# A minibinder for Mycobacterium tuberculosis DNA ADP-ribosyl transferase

Target sequence: MITRYKPESGFVARSGGPDRKRPHDWIVWHFTHADNLPGIITAGRLLADSAVTPTTEVAYNPVKELRRHKVVAPDSRYPASMASDHVPFYIAARSPMLYVVCKGHSGYSGGAGPLVHLGVALGDIIDADLTWCASDGNAAASYTKFSRQVDTLGTFVDFDLLCQRQWHNTDDDPNRQSRRAAEILVYGHVPFELVSYVCCYNTETMTRVRTLLDPVGGVRKYVIKPGMYY

Starting binder: ESKVVKKYKAKLYQALMDFNGKELQKVLDEFAKEATKQDRKIMLKKLENEFNEYVKEFGSKKQIKEIDEALKKFR

Predicted starting complex, target first:
Amino acid sequence: MITRYKPESGFVARSGGPDRKRPHDWIVWHFTHADNLPGIITAGRLLADSAVTPTTEVAYNPVKELRRHKVVAPDSRYPASMASDHVPFYIAARSPMLYVVCKGHSGYSGGAGPLVHLGVALGDIIDADLTWCASDGNAAASYTKFSRQVDTLGTFVDFDLLCQRQWHNTDDDPNRQSRRAAEILVYGHVPFELVSYVCCYNTETMTRVRTLLDPVGGVRKYVIKPGMYY
Amino acid sequence: ESKVVKKYKAKLYQALMDFNGKELQKVLDEFAKEATKQDRKIMLKKLENEFNEYVKEFGSKKQIKEIDEALKKFR
């Protein structure tokens, strides 16, 4: 079950509210279009942006282009890679990118209804020994830093902003948008069996999603929550 | 897309993503030295679209103003 405490951002944990000191309990979110689920099921995994041609593209193209050129190097032992070589998860489900997609852009105008949040516990990524790191903001931003130090993750990302409703830049704090977009990046792919949580906008999409995912199994919780969208 | 548009597109998008009007101005000046009239039309359309879809939605008042000024000057 998703916990009783839910920050309005969609930053949640598998028990209690999110805790700065317990990042392994944080649920991190990959959103996609429901049309893309059959391909994900067939592959048995979520694939990095560089490895997939989705049935329905929702990505905002300028950001997608920048991610192809952004080096991800949290430390010297990390694989040589770009942000586009990772499966991205937002720590706060109501991310700035979700806003752009929900509002619509030249590449997508279908709205929030067909969008699906796929949730994975960060602890399950770590326990599966996947190659991963966190970004302290939008991975595409030139000033974004990366870390895979779990014990300091709650201070590396802007925990308080990730819990808040509002995130637009202000003259006094001009990079709020980027910090709200803090990510967990998983190199290459994520086995679909790690997806334990699914959030949909409405019953119509949930019915479609459950028809596809119930035969696969493994999802611990399905929730309809329009408040996880814009 | 022309070779010149492709050469500069990532740098210009980076300036917009960073909300950096000064960098945008600098890269536009460099682009203008190599760009044809058609290249300028194509690039300006892309940047104005991203200004409206992204920068205006998320930027601070100062960031929006500086980027808008850089784009107006390039026109």
């Amino acid at each position: 079950m998703i916990t009783r405490y839910k920050p309005e951002s969609g930053f949640v944990a598998r028990s209690g509210g999110p805790d700065r000191k317990r990042p392994h309990d944080w649920i991190v979110w990959h959103f996609t279009h429901a049309d893309n689920l059959p391909g994900i099921i067939t592959a048995g995994r979520l694939l990095a942006d560089s490895a997939v041609t989705p049935t329905t593209e929702v990505a905002y193209n300028p950001v997608k282009e920048l991610r192809r050129h952004k080096v991800v190097a949290p430390d010297s032992r990390y694989p040589a890679s770009m942000a586009s070589d990772h499966v991205p998860f937002y720590i706060a489900a109501r991310s700035p990118m979700l806003y752009v997609v929900c509002k619509g852009h030249s590449g997508y105008s279908g709205g929030a209804g067909p969008l699906v949040h796929l949730g994975v516990a960060l602890g399950d990524i770590i326990d599966a020994d996947l190659t991963w790191c966190a970004s302290d903001g939008n991975a595409a931003a030139s000033y974004t830093k990366f870390s895979r130090q779990v014990d300091t993750l709650g201070t590396f990302v802007d925990f308080d902003l990730l819990c808040q409703r509002q995130w637009h830049n202000t003259d006094d704090d001009p990079n709020r948008q980027s910090r709200r977009a803090a990510e967990i990046l998983v190199y290459g792919h994520v086995p679909f069996e790690l997806v334990s949580y699914v959030c949909c906008y409405n019953t119509e999409t949930m019915t479609r999603v459950r028809t596809l995912l119930d035969p696969v199994g493994g999802v611990r919780k399905y929730v309809i929550k329009p408040g996880m969208y814009y | 897309e022309s070779k010149v548009v492709k050469k500069y597109k990532a740098k210009l998008y980076q300036a917009l993503m960073d909300f950096n009007g000064k960098e945008l101005q600098k890269v536009l000046d460099e682009f203008a030295k190599e760009a044809t009239k058609q290249d300028r039309k194509i690039m300006l359309k892309k940047l104005e679209n991203e200004f409206n879809e992204y920068v205006k939605e998320f930027g601070s008042k100062k960031q929006i103003k500086e980027i808008d000024e850089a784009l107006k000057k390039f026109r």

All structures and binding effects described here are computed predictions, not measurements.

## Round 1: G59N

Computed binding goes down sharply with G59N. The loop glycine only grazes target N169, and asparagine adds a hydrogen bond to it. On helix 1, however, binder K9 loses its salt bridge to target E65, and binder Y13 leaves target E65 and L66. The loop may need glycine's backbone freedom to seat the binder, so G59 stays.

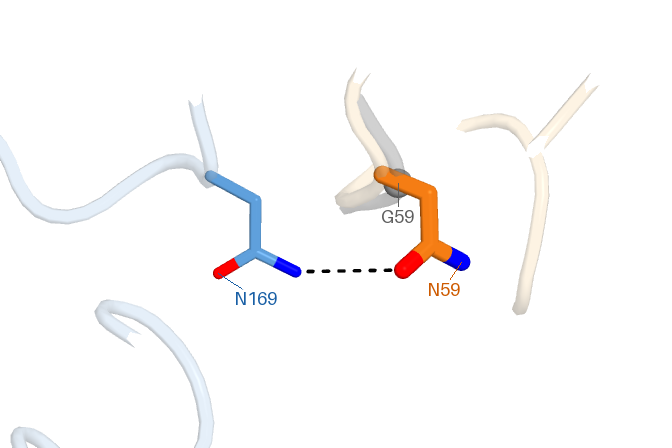
G59N beside target N169, with the old residue in gray, the new one in orange and the target in blue. In every panel, a dashed line is a polar contact in that particular model; the text follows the consensus of the predictions, so the two can differ.

## Round 2: F58N

F58N is predicted to be harmless, but brings no gain and is not kept. Phenylalanine lies against target Y99, V100, W167 and Q177. Asparagine retains the last two, along with the backbone-to-backbone hydrogen bond to target N169. Binder Y54 picks up target V100, perhaps offsetting the missing ring.

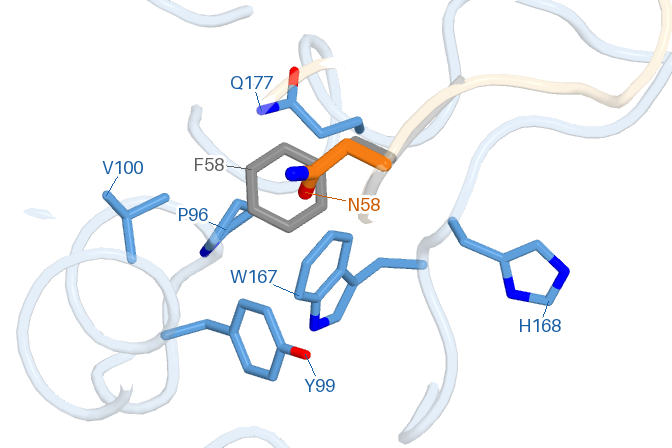
F58N among target Y99, V100, W167 and Q177.

## Round 3: E53Y+E57T+S60N

E53Y+E57T+S60N comes out level in the prediction and is set aside. All three positions keep some packing, but binder 53 loses its hydrogen bond to target S106, and binder 57 its polar links to target Y99 and K103. Binder N60 bonds to the backbone of target T170 instead of to D171. The original bonds seem dispensable, although opposing effects could be cancelling.

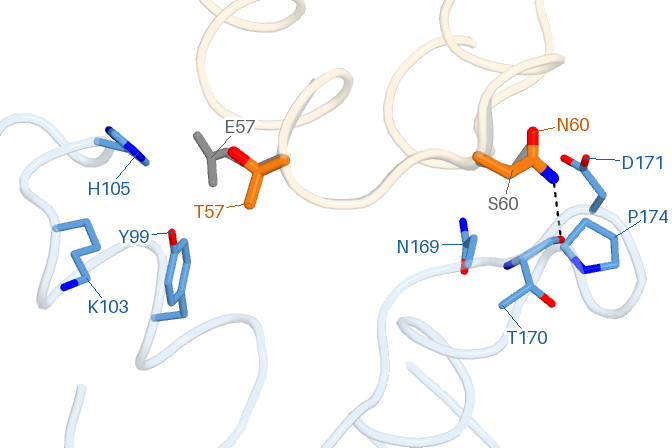
S60N and E57T with target Y99, K103, T170 and D171.

## Round 4: D18R

D18R is expected to reduce affinity greatly and is rejected. The aspartate on helix 1 hydrogen-bonds to both the backbone and side chain of target S142 and rests against Y143. With arginine, the binder cannot be placed reliably, so there are no new contacts to read. A long, positive side chain probably cannot replace a short hydrogen-bond acceptor here.

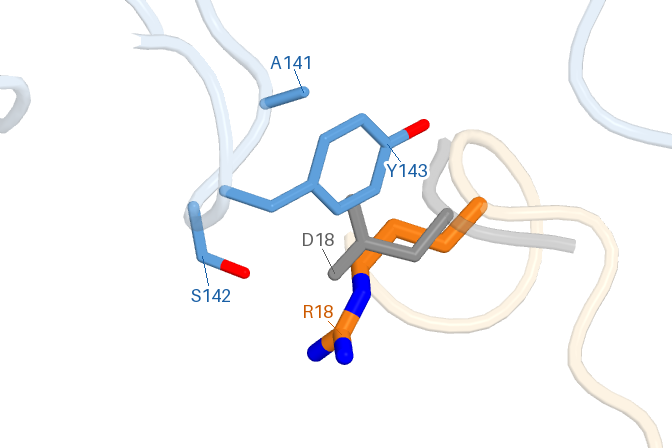
D18R near target A141, S142 and Y143.

## Round 5: A10W

A10W leaves computed binding about the same. Alanine on helix 1 hardly reaches target L66, whereas tryptophan meets target H69. The salt bridges to target E65 and K103 disappear, which may cancel the benefit. The starting binder remains the best design so far.

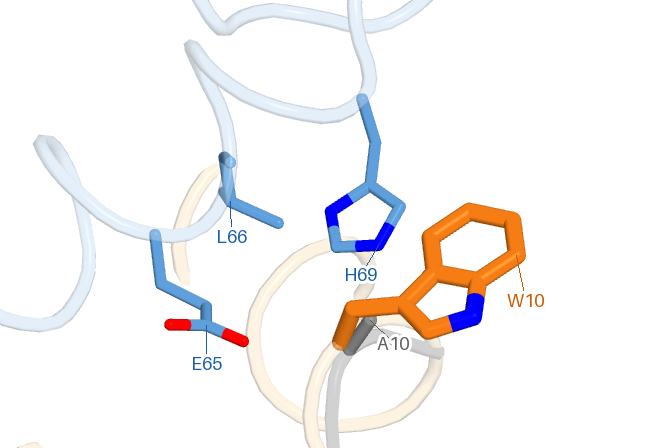
A10W with target E65, L66 and H69.

## Round 6: M17H+E50M+K61D

M17H+E50M+K61D comes out ahead in the prediction and becomes the best design so far. On helix 1, M17 touches only target L66, while H17 also reaches V63, N138, A140 and A141. On helix 3, M50 gives up glutamate's hydrogen bond to target Y60 but stays against Y60 and P62, rings that suit a nonpolar neighbor. On helix 4, D61 keeps the backbone bond to target D171, despite bringing like charges together.

Better packing is a plausible cause, but no single mutation can take the credit.

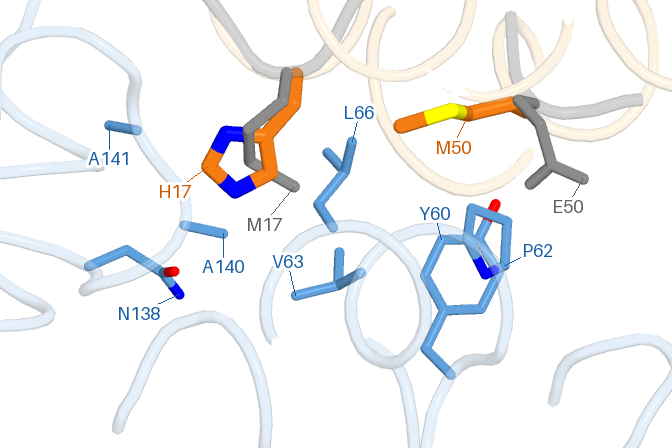
M17H and E50M with target Y60, P62, V63, L66, N138, A140 and A141.

## Round 7: E57P

E57P is predicted to be slightly helpful and is carried forward. This loop position loses its hydrogen bond to target Y99 but still leans on that residue. The contacts do not explain the gain; proline may stiffen the loop in a useful shape.

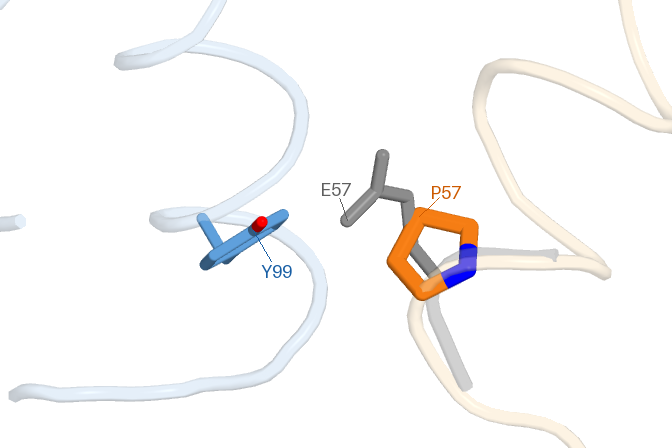
E57P next to target Y99.

## Round 8: K9N+Q14M+P57W

With K9N+Q14M+P57W, computed binding goes down, and all three mutations are dropped. Binder N9 cannot form lysine's salt bridge to target E65. Binder M14 contacts target L66 and S142 but lacks glutamine's hydrogen bond to the A140 backbone. Binder W57 meets target Y99, as proline does. The polar losses on helix 1 are likely suspects, though neither is tested alone.

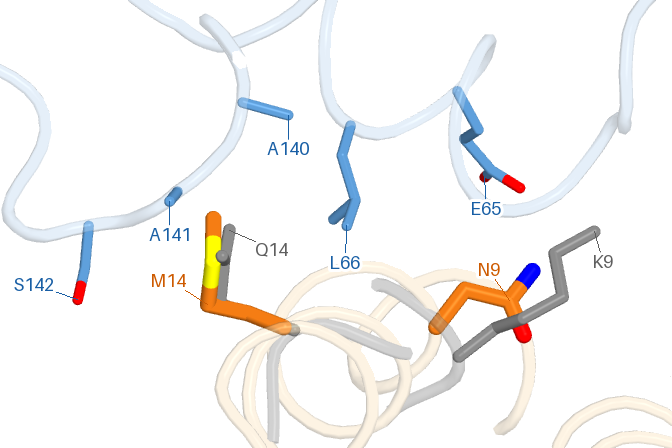
Q14M and K9N with target E65, L66, A140 and S142.

## Round 9: H17M+E53D+D68E

H17M+E53D+D68E is expected to have little effect on affinity and is not adopted. The shorter D53 on helix 3 holds target Y60 but loses H105 and S106, while binder 68 has no lasting contact in either form. Methionine at 17 now reaches the same target residues as histidine, suggesting that the broader packing in round 6 does not require histidine itself.

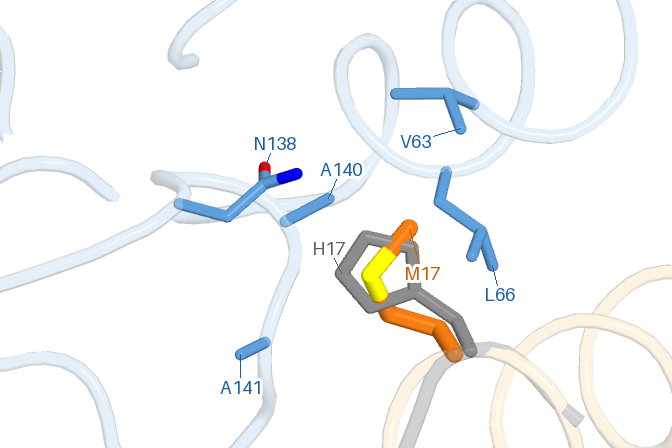
H17M among target V63, L66, N138, A140 and A141.

## Round 10: M50F

M50F ties with the best design so far in the prediction, so M50 stays. Methionine spans target Y60 and P62, whereas phenylalanine contacts only P62. An aromatic ring appears tolerated here without improving the fit.

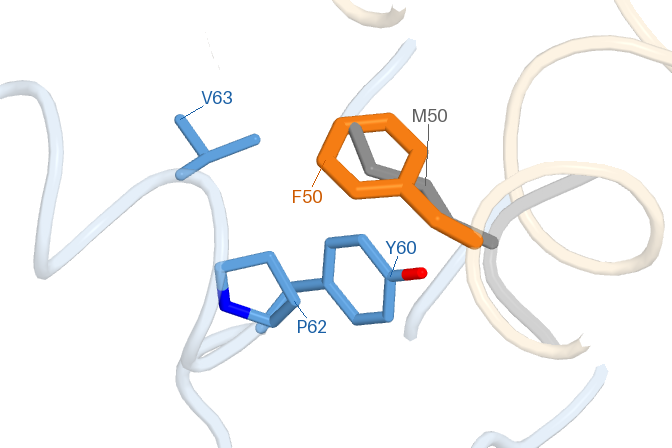
M50F near target Y60, P62 and V63.

## Round 11: P57R

Computed binding holds steady with P57R, and proline is retained. Arginine keeps the contact with target Y99 and hydrogen-bonds to the G104 backbone, while its own backbone bonds to target H168. The cost of ordering a flexible residue may offset these additions.

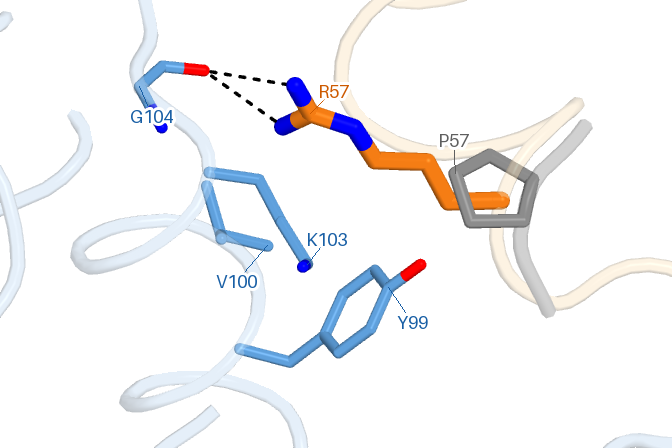
P57R with target Y99, V100, K103 and G104.

## Round 12: K62S

K62S is predicted to be neutral and is left out. Serine on helix 4 preserves the backbone hydrogen bond to target D171 and adds another through its hydroxyl. Elsewhere, binder Y54 loses its bond to target Q177, possibly an even trade.

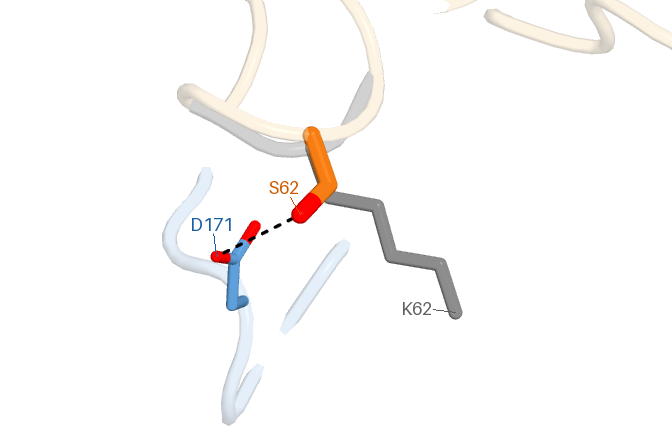
K62S beside target D171.

## Round 13: Q63I

Q63I comes out behind in the prediction and is discarded. The glutamine on helix 4 hydrogen-bonds to target N169 and the P174 backbone. Isoleucine has no polar group to do this and makes no stable contact. Binder H17, D18 and F19 also lose some packing, so Q63 may help position the whole binder.

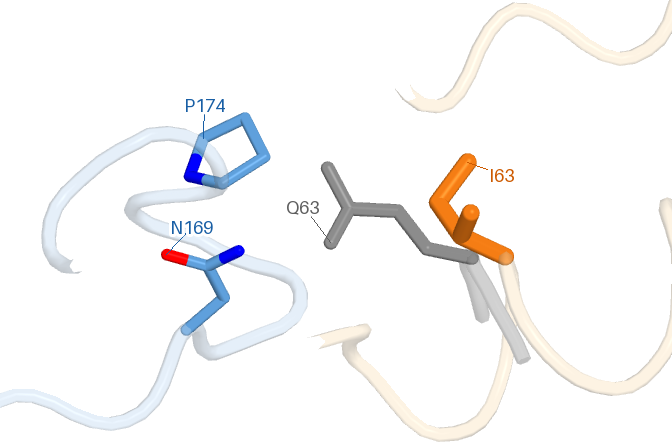
Q63I with target N169 and P174.

## Round 14: A10I

A10I is expected to enhance affinity and is kept. Where alanine merely brushes target L66, isoleucine settles against E65 and H69 on the same target helix. Unlike tryptophan, tested on the starting binder, it leaves binder K9's salt bridge intact. A medium-sized side chain seems to fill the space without disturbing its neighbor.

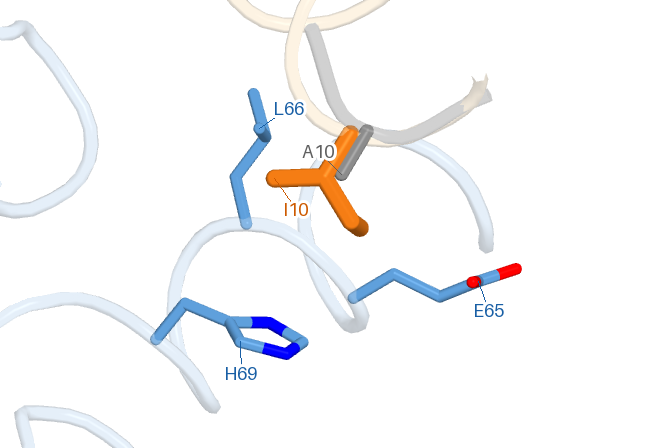
A10I with target E65, L66 and H69.

## The final design: A10I+M17H+E50M+E57P+K61D

The best design overall comes out far ahead of the start in the prediction, with a confidently modelled interface.

Final binder: ESKVVKKYKIKLYQALHDFNGKELQKVLDEFAKEATKQDRKIMLKKLENMFNEYVKPFGSDKQIKEIDEALKKFR

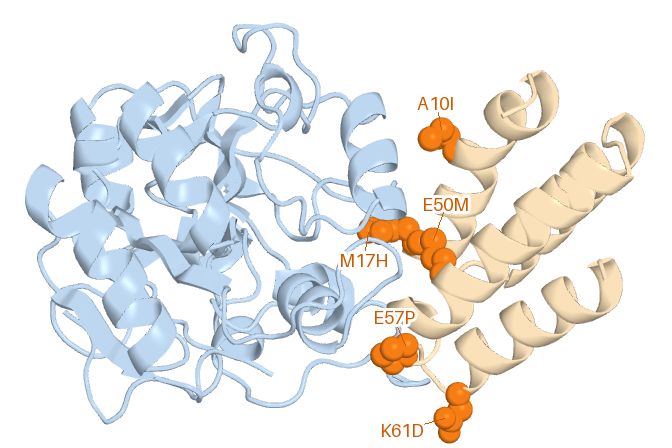
The final complex, with the target in pale blue, the binder in pale orange and the side chains that differ from the start as orange spheres.

## What this target wants from a binder

On binder helix 1, the predictions favor aspartate at 18 to hydrogen-bond with target S142, and a medium-sized hydrophobic residue at 10 against target E65 and H69. Histidine or methionine at 17 can cover the target patch around L66 and A140. Binder K9 and Q14 look worth preserving, though that evidence comes from a combined change.

Further along the binder, the predictions favor glycine at 59 and glutamine at 63, both facing target N169. Proline at 57 has a slight edge over glutamate, with arginine comparable to proline. Position 50 accepts methionine or phenylalanine, and positions 53, 58, 60 and 62 tolerate the replacements tried.

The mutations to avoid are D18R and G59N above all, followed by Q63I and the combination K9N+Q14M+P57W. Extra hydrogen bonds or bulk do not guarantee higher predicted affinity, so check what each mutation costs elsewhere in the interface.